# Side-chain changes in a nanobody against a Laceyella sterol carrier protein

Target, a sterol carrier protein from Laceyella: MELIRIFTSMAEKINQDPTGISHLNDVYQLEVTSGIYQVRFADGQAEWAEGNKWEPTCSLQIKDEDLLKLVTGKLGATTAVMMGKLKVKGSIEAALRLQKVLKHYAS

Starting binder, a 126-residue nanobody: EVQLVESGGGVVQPGGSLRLSCAASGFTIDDAAMYWYRQAAGIERELIASIMRSGSTNYVDSVKGRFTISRDNSENTMYLQMNSLRAEDTGLYYCAKPVLERIDKVYRFNPENLVWGQGTLVTVSS

Structure prediction before any mutation:
């Protein structure tokens, strides 16, 4: 499973330098082919879980392979929405904050 | 279990060089972020260098350009090459690995929860 490795790698970057998430209080629900995951940014920390652990601020519906491309910078968020590869439900402002987080930790 | 063992410390004159080693067991060294910390007398341990799972490196300003972190997957060992050593570099040097906590199906890294080696002493003096 490539997604768990990606979550772990991103969380490592955030743990070393939390400045990209320090003011966030959001729960992102990821509805992917392999299941449902949640990522929480609060109190300067990043956490993730399988299933429905927290009340989501924003839900993203996307296939596993497209999520991997989006996180690694191989697929743009705007392009993914325009192509119908990414559906965003809930707070659009939260989705934009997530986009900034991904750009901040891209590399 | 996961273990880290530092070596390579010693006494060196200002301007000299040392290479520290951190031998890892219980995991593959390129499958985790790895850190070097140092602790001078009377001061809290400070992070000075890191190497991410990807190979990306970061350094604090006081060592940037003088210290190089690297790893050798065949030896399962991380290194810290220290050049142009100064008296201020004197201290106990530790390697560390972050721990991925799993509590009630929630995963996180806790900055206070690291696996530490025993430390190796570097003394820079005339």
């Amino acid at each position: 499973m490539e997604l768990i490795r990606i979550f772990t790698s991103m969380a490592e970057k955030i743990n070393q330098d939390p400045t990209g998430i320090s003011h966030l209080n959001d729960v992102y629900q990821l509805e992917v082919t392999s299941g449902i995951y949640q990522v929480r940014f609060a109190d300067g920390q990043a956490e993730w879980a399988e299933g429905n652990k927290w009340e989501p601020t924003c839900s993203l519906q996307i296939k596993d392979e497209d999520l991997l491309k989006l996180v690694t910078g191989k697929l743009g968020a705007t392009t993914a929405v325009m192509m119908g590869k990414l559906k965003v439900k809930g707070s659009i402002e939260a989705a934009l904050r997530l986009q900034k987080v991904l750009k901040h930790y891209a590399s | 279990e996961v273990q880290l063992v530092e070596s390579g410390g010693g006494v060196v004159q200002p301007g000299g060089s040392l290479r520290l080693s951190c031998a890892a067991s219980g995991f593959t060294i390129d499958d985790a972020a790895m850190y070097w910390y140092r602790q001078a007398a009377g001061i809290e341990r400070e992070l000075i260098a890191s190497i991410m799972r990807s190979g990306s490196t970061n350094y604090v300003d006081s060592v940037k350009g003088r210290f190089t972190i690297s790893r050798d997957n065949s030896e399962n060992t991380m290194y810290l090459q220290m050049n142009s050593l100064r008296a201020e570099d004197t201290g106990l040097y530790y390697c560390a690995k972050p721990v991925l906590e799993r509590i009630d199906k929630v995963y996180r890294f806790n900055p206070e929860n690291l696996v530490w080696g025993q430390g190796t002493l570097v003394t820079v003096s005339s």

The site on the target comprised a helix face running from T8 to Q16, a strand from A46 to E50, and the loop residues D17, K53 and W54. The nanobody's first two binding loops, CDR1 and CDR2, met the helix, while CDR3 reached both helix and strand. Residues are numbered sequentially along each chain, not by an antibody scheme.

All structures were computed, so every effect on binding is a prediction rather than a measurement.

## Step 1: L114Y

The binder's L114, in CDR3, had no stable contact with the target. Changing it to tyrosine yielded a tighter predicted binder than the starting design, and this variant became the current lead.

Y114 hydrogen-bonded to target N15, as did the binder's Y35. Binder K105 gained a backbone hydrogen bond with target E50, and binder L100 replaced F109 against target T8. Binder D31 lost its salt bridge to target R5, and binder A33 its backbone bond to target E12. The hydroxyl probably helped by reaching an amide that leucine could not bond with, though the wider rearrangement may also have contributed.

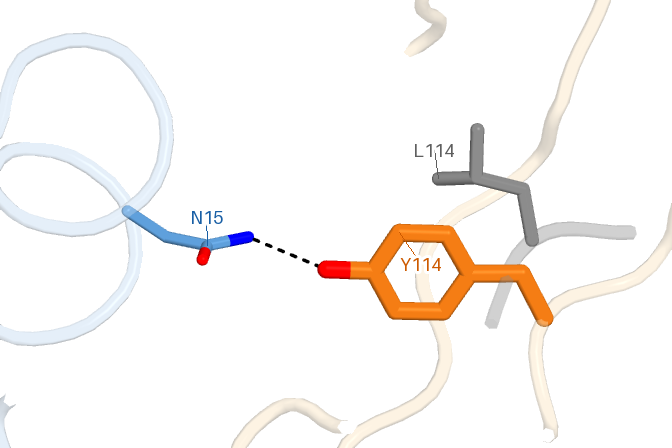
L114Y beside target N15, with the old side chain in gray, the new one in orange and the target in blue. Only one of the repeated predictions is pictured each time, with dashes for its possible hydrogen bonds; only those that persist from model to model count as bonds in the text.

## Step 2: M52Y

The binder's M52, in CDR2, rested against target E12 and Q16. Tyrosine here appeared to impair predicted binding severely, and the current lead was kept.

No reliable bound arrangement emerged, so new contacts could not be assigned. A large, rigid ring may not have fitted where flexible methionine lay against the helix.

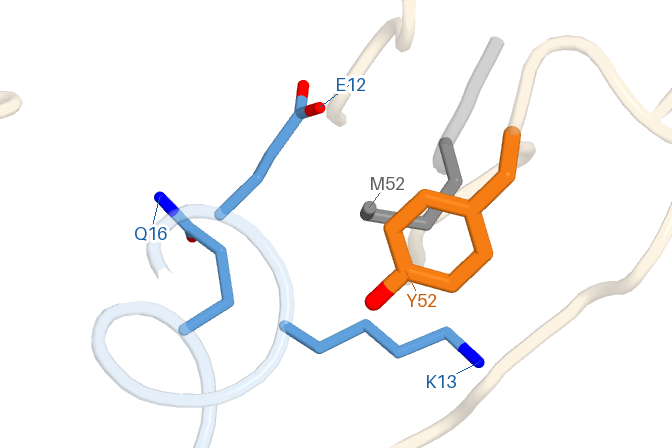
M52Y with target E12, K13 and Q16.

## Step 3: S50A

The binder's S50, in CDR2, hydrogen-bonded to target Q16. Effect on affinity of a change to alanine: none expected. Serine stayed.

Alanine only grazed Q16. The hydrogen bond apparently added little on balance, as can happen when water is an equally good partner.

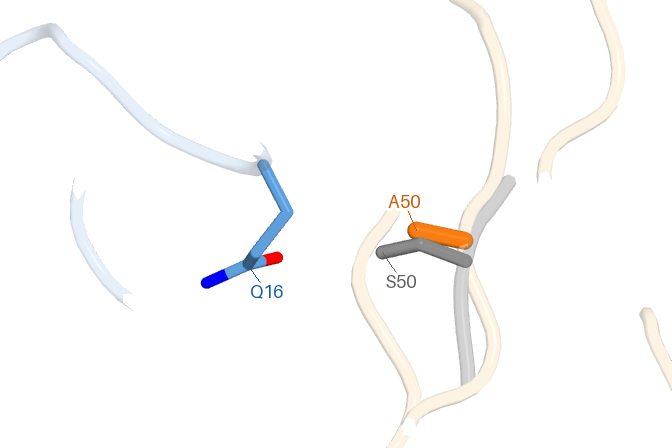
S50A beside target Q16.

## Step 4: D104I

The binder's D104 held target K53 through a salt bridge and a backbone hydrogen bond. The CDR3 change D104I greatly weakened modelled binding and was dropped.

The variant could not be placed on the target with confidence. Isoleucine removed the charge that paired with the lysine, and its branching near the backbone may also have disturbed the loop.

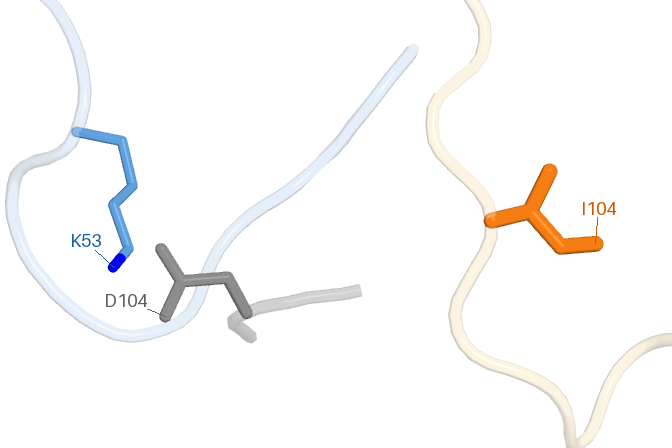
D104I laid onto the earlier design's pose, with target K53.

## Step 5: M52L

The binder's M52, still against target E12 and Q16, was changed to leucine. M52L yielded a binder predicted to be tighter, and it joined L114Y in the current lead.

L52 kept both contacts and added target K13, while binder S50 now also nestled against target Q16. Compact, nonpolar leucine probably suited the carbon stems of these polar helix residues, with less flexibility than methionine and less bulk than tyrosine.

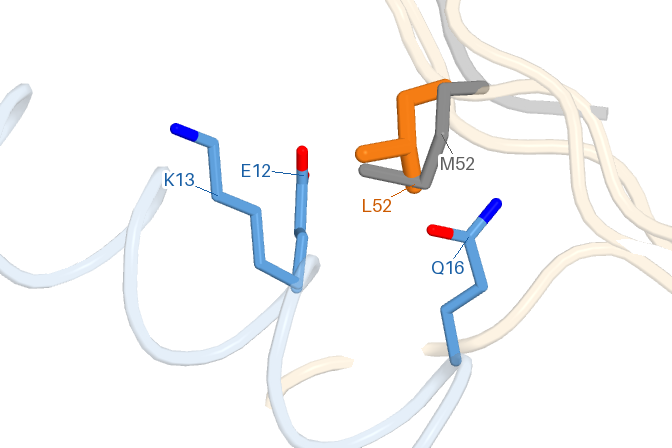
M52L with target E12, K13 and Q16.

## Step 6: Y107W

The binder's Y107, in CDR3, paired backbone to backbone with target W48, lay against W48 and E50, and hydrogen-bonded to E50. Tryptophan appeared to impair binding in the model and was not kept.

W107 retained the backbone pairing and touched target I4, F7, Y37, W48, A49 and E50, but the hydrogen bond to E50 was gone. The broader contact may not have repaid that loss or the cost of accommodating a larger ring.

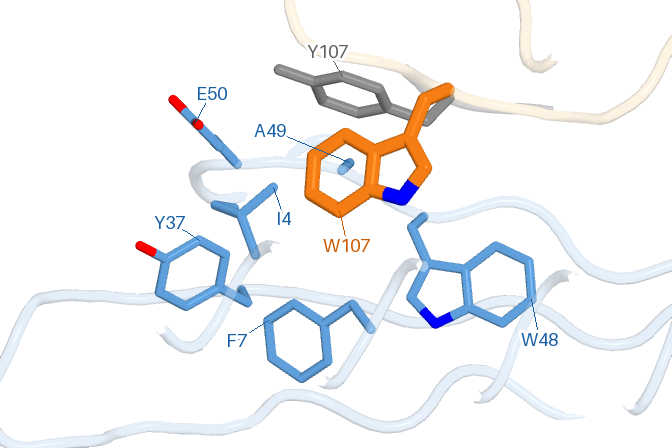
Y107W among target I4, F7, Y37, W48, A49 and E50.

## Step 7: S50E

In the current lead, binder S50 both touched and hydrogen-bonded to target Q16. Predicted effect on affinity of a change to glutamate: strongly detrimental. Serine again stayed.

The modelled complex was too uncertain to read. Since alanine had been tolerated, glutamate's length or charge was a likelier cause than the missing hydroxyl.

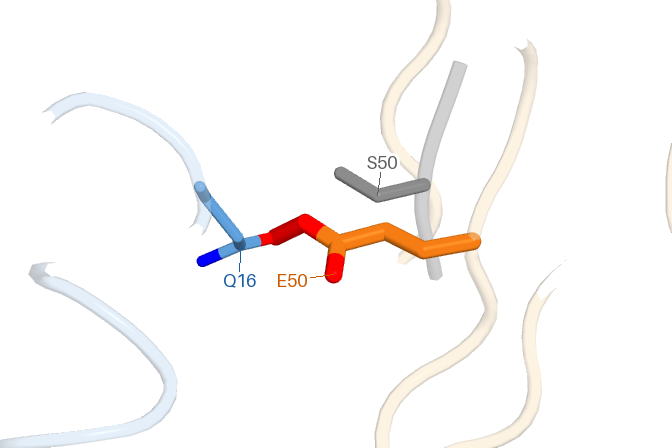
S50E beside target Q16.

## Step 8: K105G

The binder's K105 lay against target E50, and their backbones shared a hydrogen bond. In CDR3, K105G weakened predicted binding, so lysine was retained.

Glycine made only glancing contact with target W48, A49, E50 and K53. The binder also lost the R102 salt bridge and Y107 hydrogen bond to target E50, and the D104 salt bridge to target K53. Glycine's freedom probably loosened the whole stretch of loop.

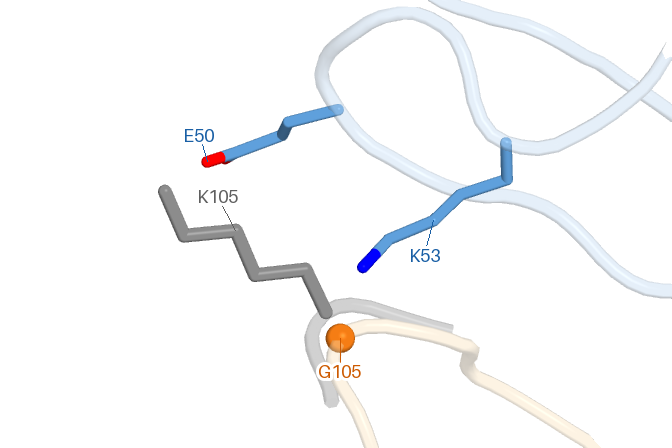
K105G with target E50 and K53.

## Step 9: Y107I

The binder's Y107, which bonded to and covered target W48 and E50, was changed to isoleucine. Applied to the current lead, this yielded a far looser predicted binder and was set aside.

No dependable pose was obtained. A short, branched side chain presumably could supply neither the flat ring against W48 nor the hydroxyl for E50.

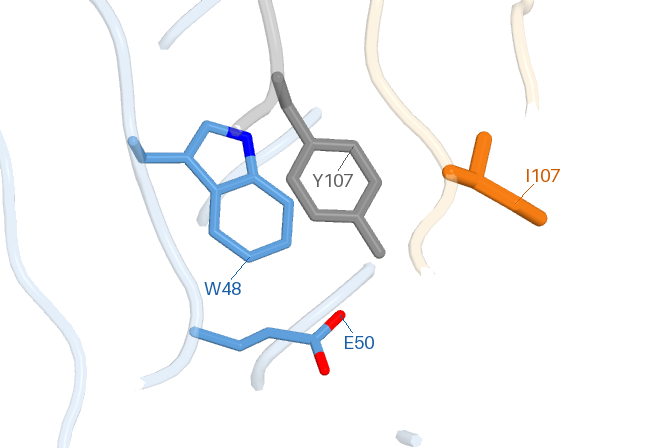
Y107I laid onto the earlier design's pose, with target W48 and E50.

## Step 10: L100I

The binder's L100, in CDR3, sat against target T8. Its isomer isoleucine appeared to impair computed binding, and leucine remained.

I100 touched target W48 instead of T8. Moving the branch point seemed to shift the contact from helix to strand, but the contacts alone did not explain why that was less favorable.

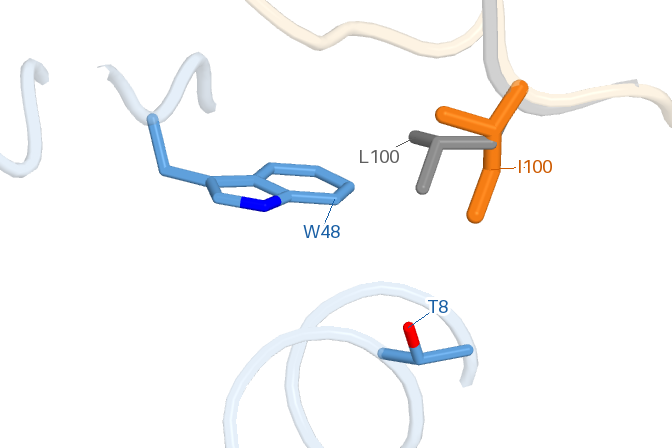
L100I with target T8 and W48.

## Step 11: R102H

The binder's R102, in CDR3, formed a salt bridge with target E50. Expected effect on affinity of a change to histidine: detrimental. Arginine was kept.

H102 had no lasting contact with the target. Shorter and mostly uncharged at neutral pH, histidine probably lacked both the reach and the charge to pair with the glutamate.

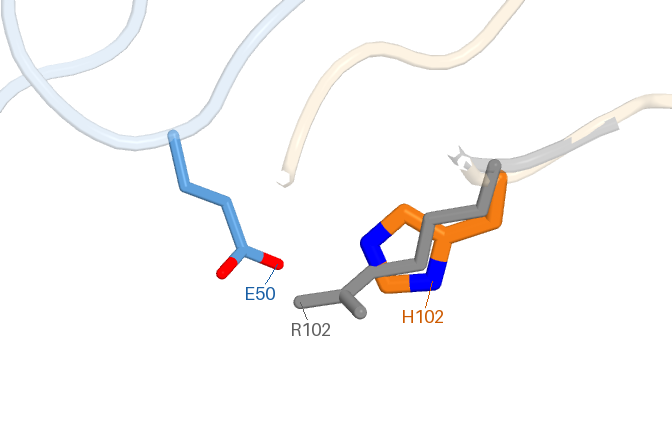
R102H beside target E50.

## Step 12: P98Y

The binder's P98 only brushed target N15. At the base of CDR3, P98Y sharply weakened predicted binding and was discarded.

The model gave no trustworthy placement, and proline's faint contact did not account for so large an effect. Proline may have set the loop's shape, or tyrosine may have found no room.

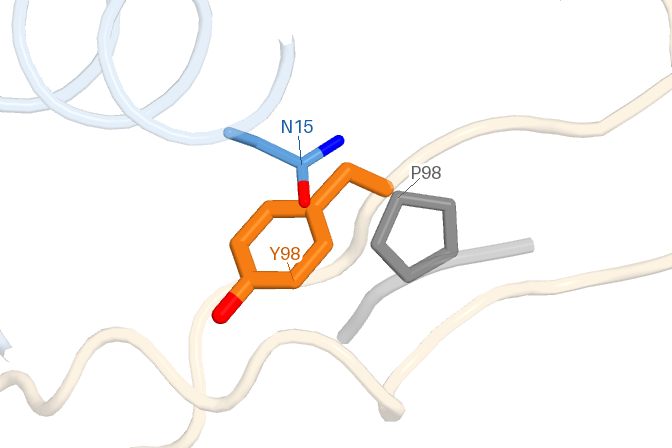
P98Y beside target N15.

## Step 13: Y107L

Leucine replaced the binder's Y107, the partner of target W48 and E50. The change yielded a much looser binder in the prediction, and tyrosine stayed.

The binding geometry was left unresolved. Together with isoleucine and tryptophan, this suggested that hydrophobicity alone was insufficient here, and that tyrosine's ring, its hydroxyl or both mattered.

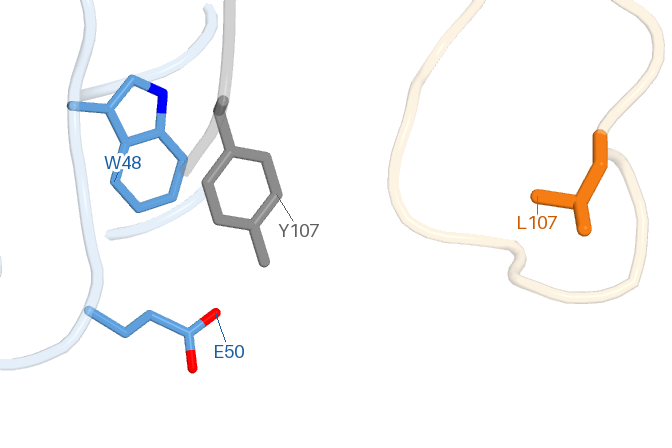
Y107L laid onto the earlier design's pose, with target W48 and E50.

## Step 14: Y35F

The binder's Y35, in CDR1, hydrogen-bonded to target N15. Phenylalanine appeared to impair modelled binding and was not carried forward.

F35 still lay against N15 but could not bond to it. Because the two side chains differ only by a hydroxyl, this hydrogen bond probably contributed in a way that the one from binder S50 had not.

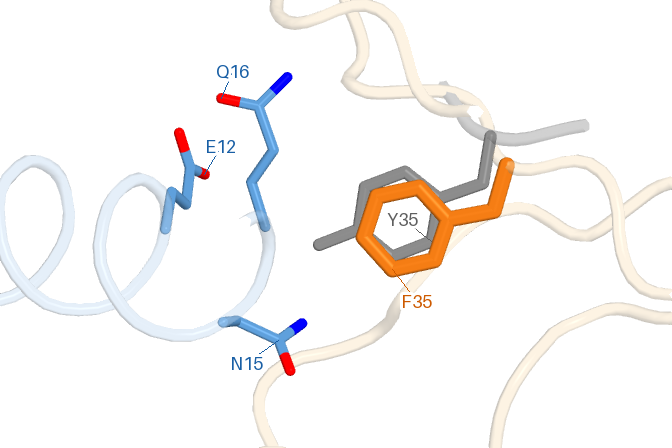
Y35F with target E12, N15 and Q16.

## Step 15: F109Y

The binder's F109, in CDR3, covered target A11, E12 and N15 on the helix. Predicted effect on affinity of a change to tyrosine: beneficial. F109Y joined L114Y and M52L in the current lead.

Y109 touched the same residues, and binder A33 gained contact with target E12. No new hydrogen bond to the target was seen, so the contacts explained little. The hydroxyl may have suited the polar surroundings or subtly adjusted the fit.

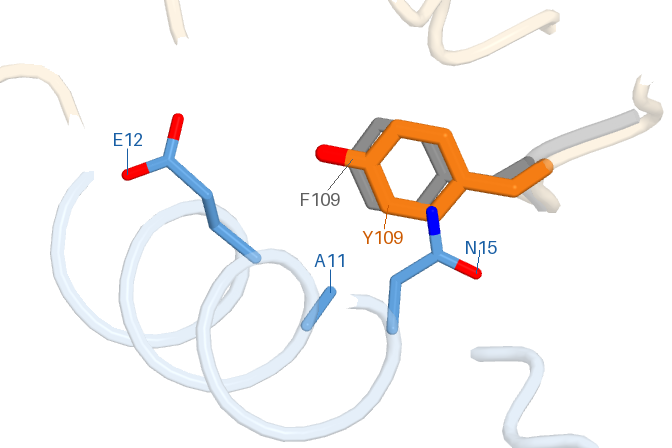
F109Y with target A11, E12 and N15.

## Step 16: R53N

The binder's R53 formed a salt bridge with target E12. The CDR2 change R53N weakened computed binding, and the current lead stood.

N53 found no consistent partner, and neighboring binder L52 lost contact with target K13. The long, charged arginine probably helped hold CDR2 against the helix, which a short, neutral amide could not do.

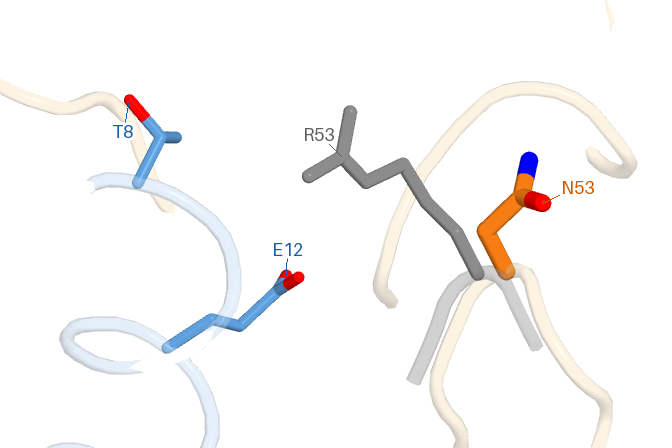
R53N with target T8 and E12.

## Step 17: L52H

The binder's L52 lay across target E12, K13 and Q16. Changing it to histidine yielded a looser predicted binder, so leucine was retained.

H52 hydrogen-bonded to E12 and touched E12 and Q16, but no longer K13. Target Q16 gained contact with binder Y35 and lost it with binder N58. The added polar bond apparently did not make up for leucine's nonpolar fit.

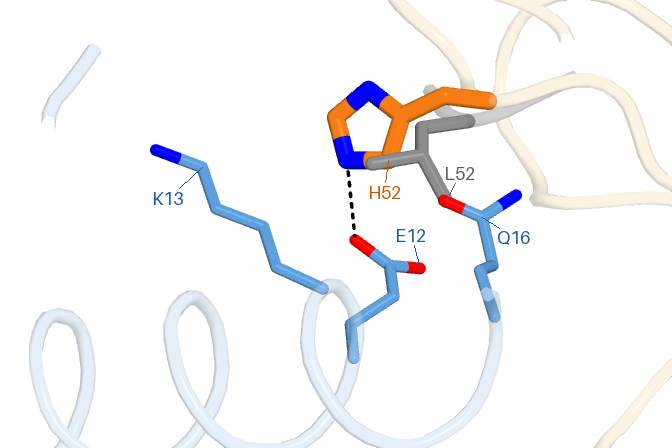
L52H with target E12, K13 and Q16.

## Step 18: Y109L

The binder's Y109 rested on target A11, E12 and N15. Leucine here appeared to impair predicted binding and was dropped.

L109 kept A11 and E12 but lost N15, which also lost its hydrogen bond from binder Y35. The binder's R102 salt bridge and K105 packing with target E50 disappeared too. In exchange, binder P98 met target E12, and binder L100 and Y107 met target I4. Without the ring, CDR3 seemed to settle into a less favorable position.

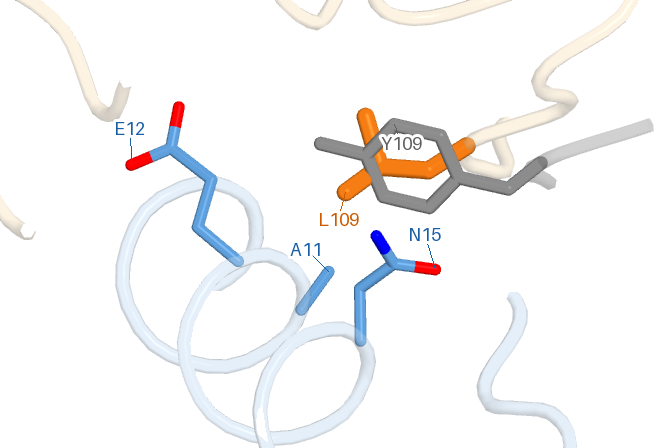
Y109L with target A11, E12 and N15.

## Step 19: Y109W

The binder's Y109, on target A11, E12 and N15, was changed to tryptophan. Expected effect on affinity: severely detrimental. Tyrosine was kept.

No credible complex could be modelled. The double ring was probably too large for a place that accommodated phenylalanine and tyrosine.

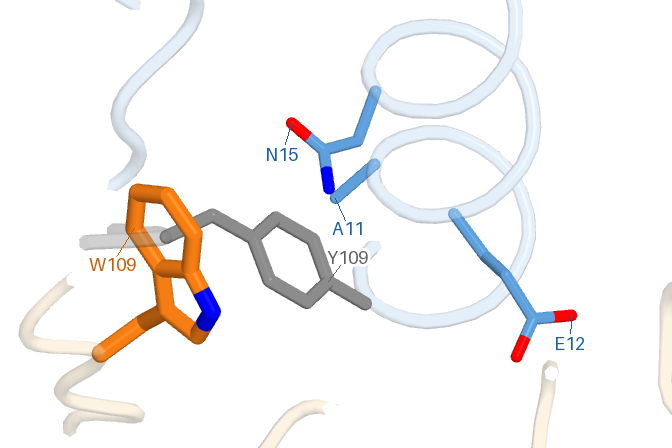
Y109W laid onto the earlier design's pose, with target A11, E12 and N15.

## The final design: M52L, F109Y and L114Y

The best design of the series carried M52L, F109Y and L114Y. Its predicted binding was far better than that of the start, and its interface was modelled with confidence.

Final sequence: EVQLVESGGGVVQPGGSLRLSCAASGFTIDDAAMYWYRQAAGIERELIASILRSGSTNYVDSVKGRFTISRDNSENTMYLQMNSLRAEDTGLYYCAKPVLERIDKVYRYNPENYVWGQGTLVTVSS

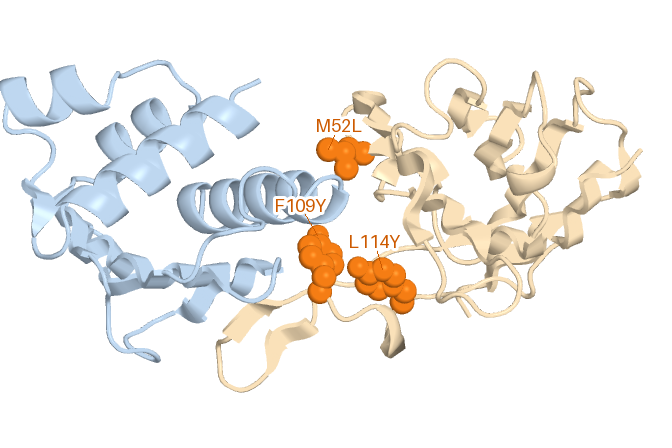
The whole final complex, with the target in pale blue, the binder in pale orange and the side chains changed by M52L, F109Y and L114Y as orange spheres.

## What this target wants from a binder

Along the helix, the predictions favored binder tyrosines at 35 and 114 to hydrogen-bond with target N15, and a single aromatic ring at 109, preferably tyrosine, over target A11, E12 and N15. In CDR2 they favored leucine at 52 across target E12, K13 and Q16, arginine at 53 to pair with target E12, and a small residue, serine or alanine, at 50.

Along the strand and the loop after it, the favored designs paired the backbones of binder K105 and Y107 with target E50 and W48. Tyrosine was the best side chain tried at 107. Complementary charges were also preferred, with binder R102 facing target E50 and binder D104 facing target K53.

The largest predicted penalties came from added bulk at binder positions 50, 52, 98 and 109, aliphatic replacements at 107, and isoleucine in place of the charge at 104. The predictions also argued against glycine at 105, isoleucine at 100, histidine at 52, and removing the hydroxyl at 35, the ring at 109 or the arginines at 53 and 102. Overall they favored side chains matched in size and polarity to their partners, even over ones that touched more of the target.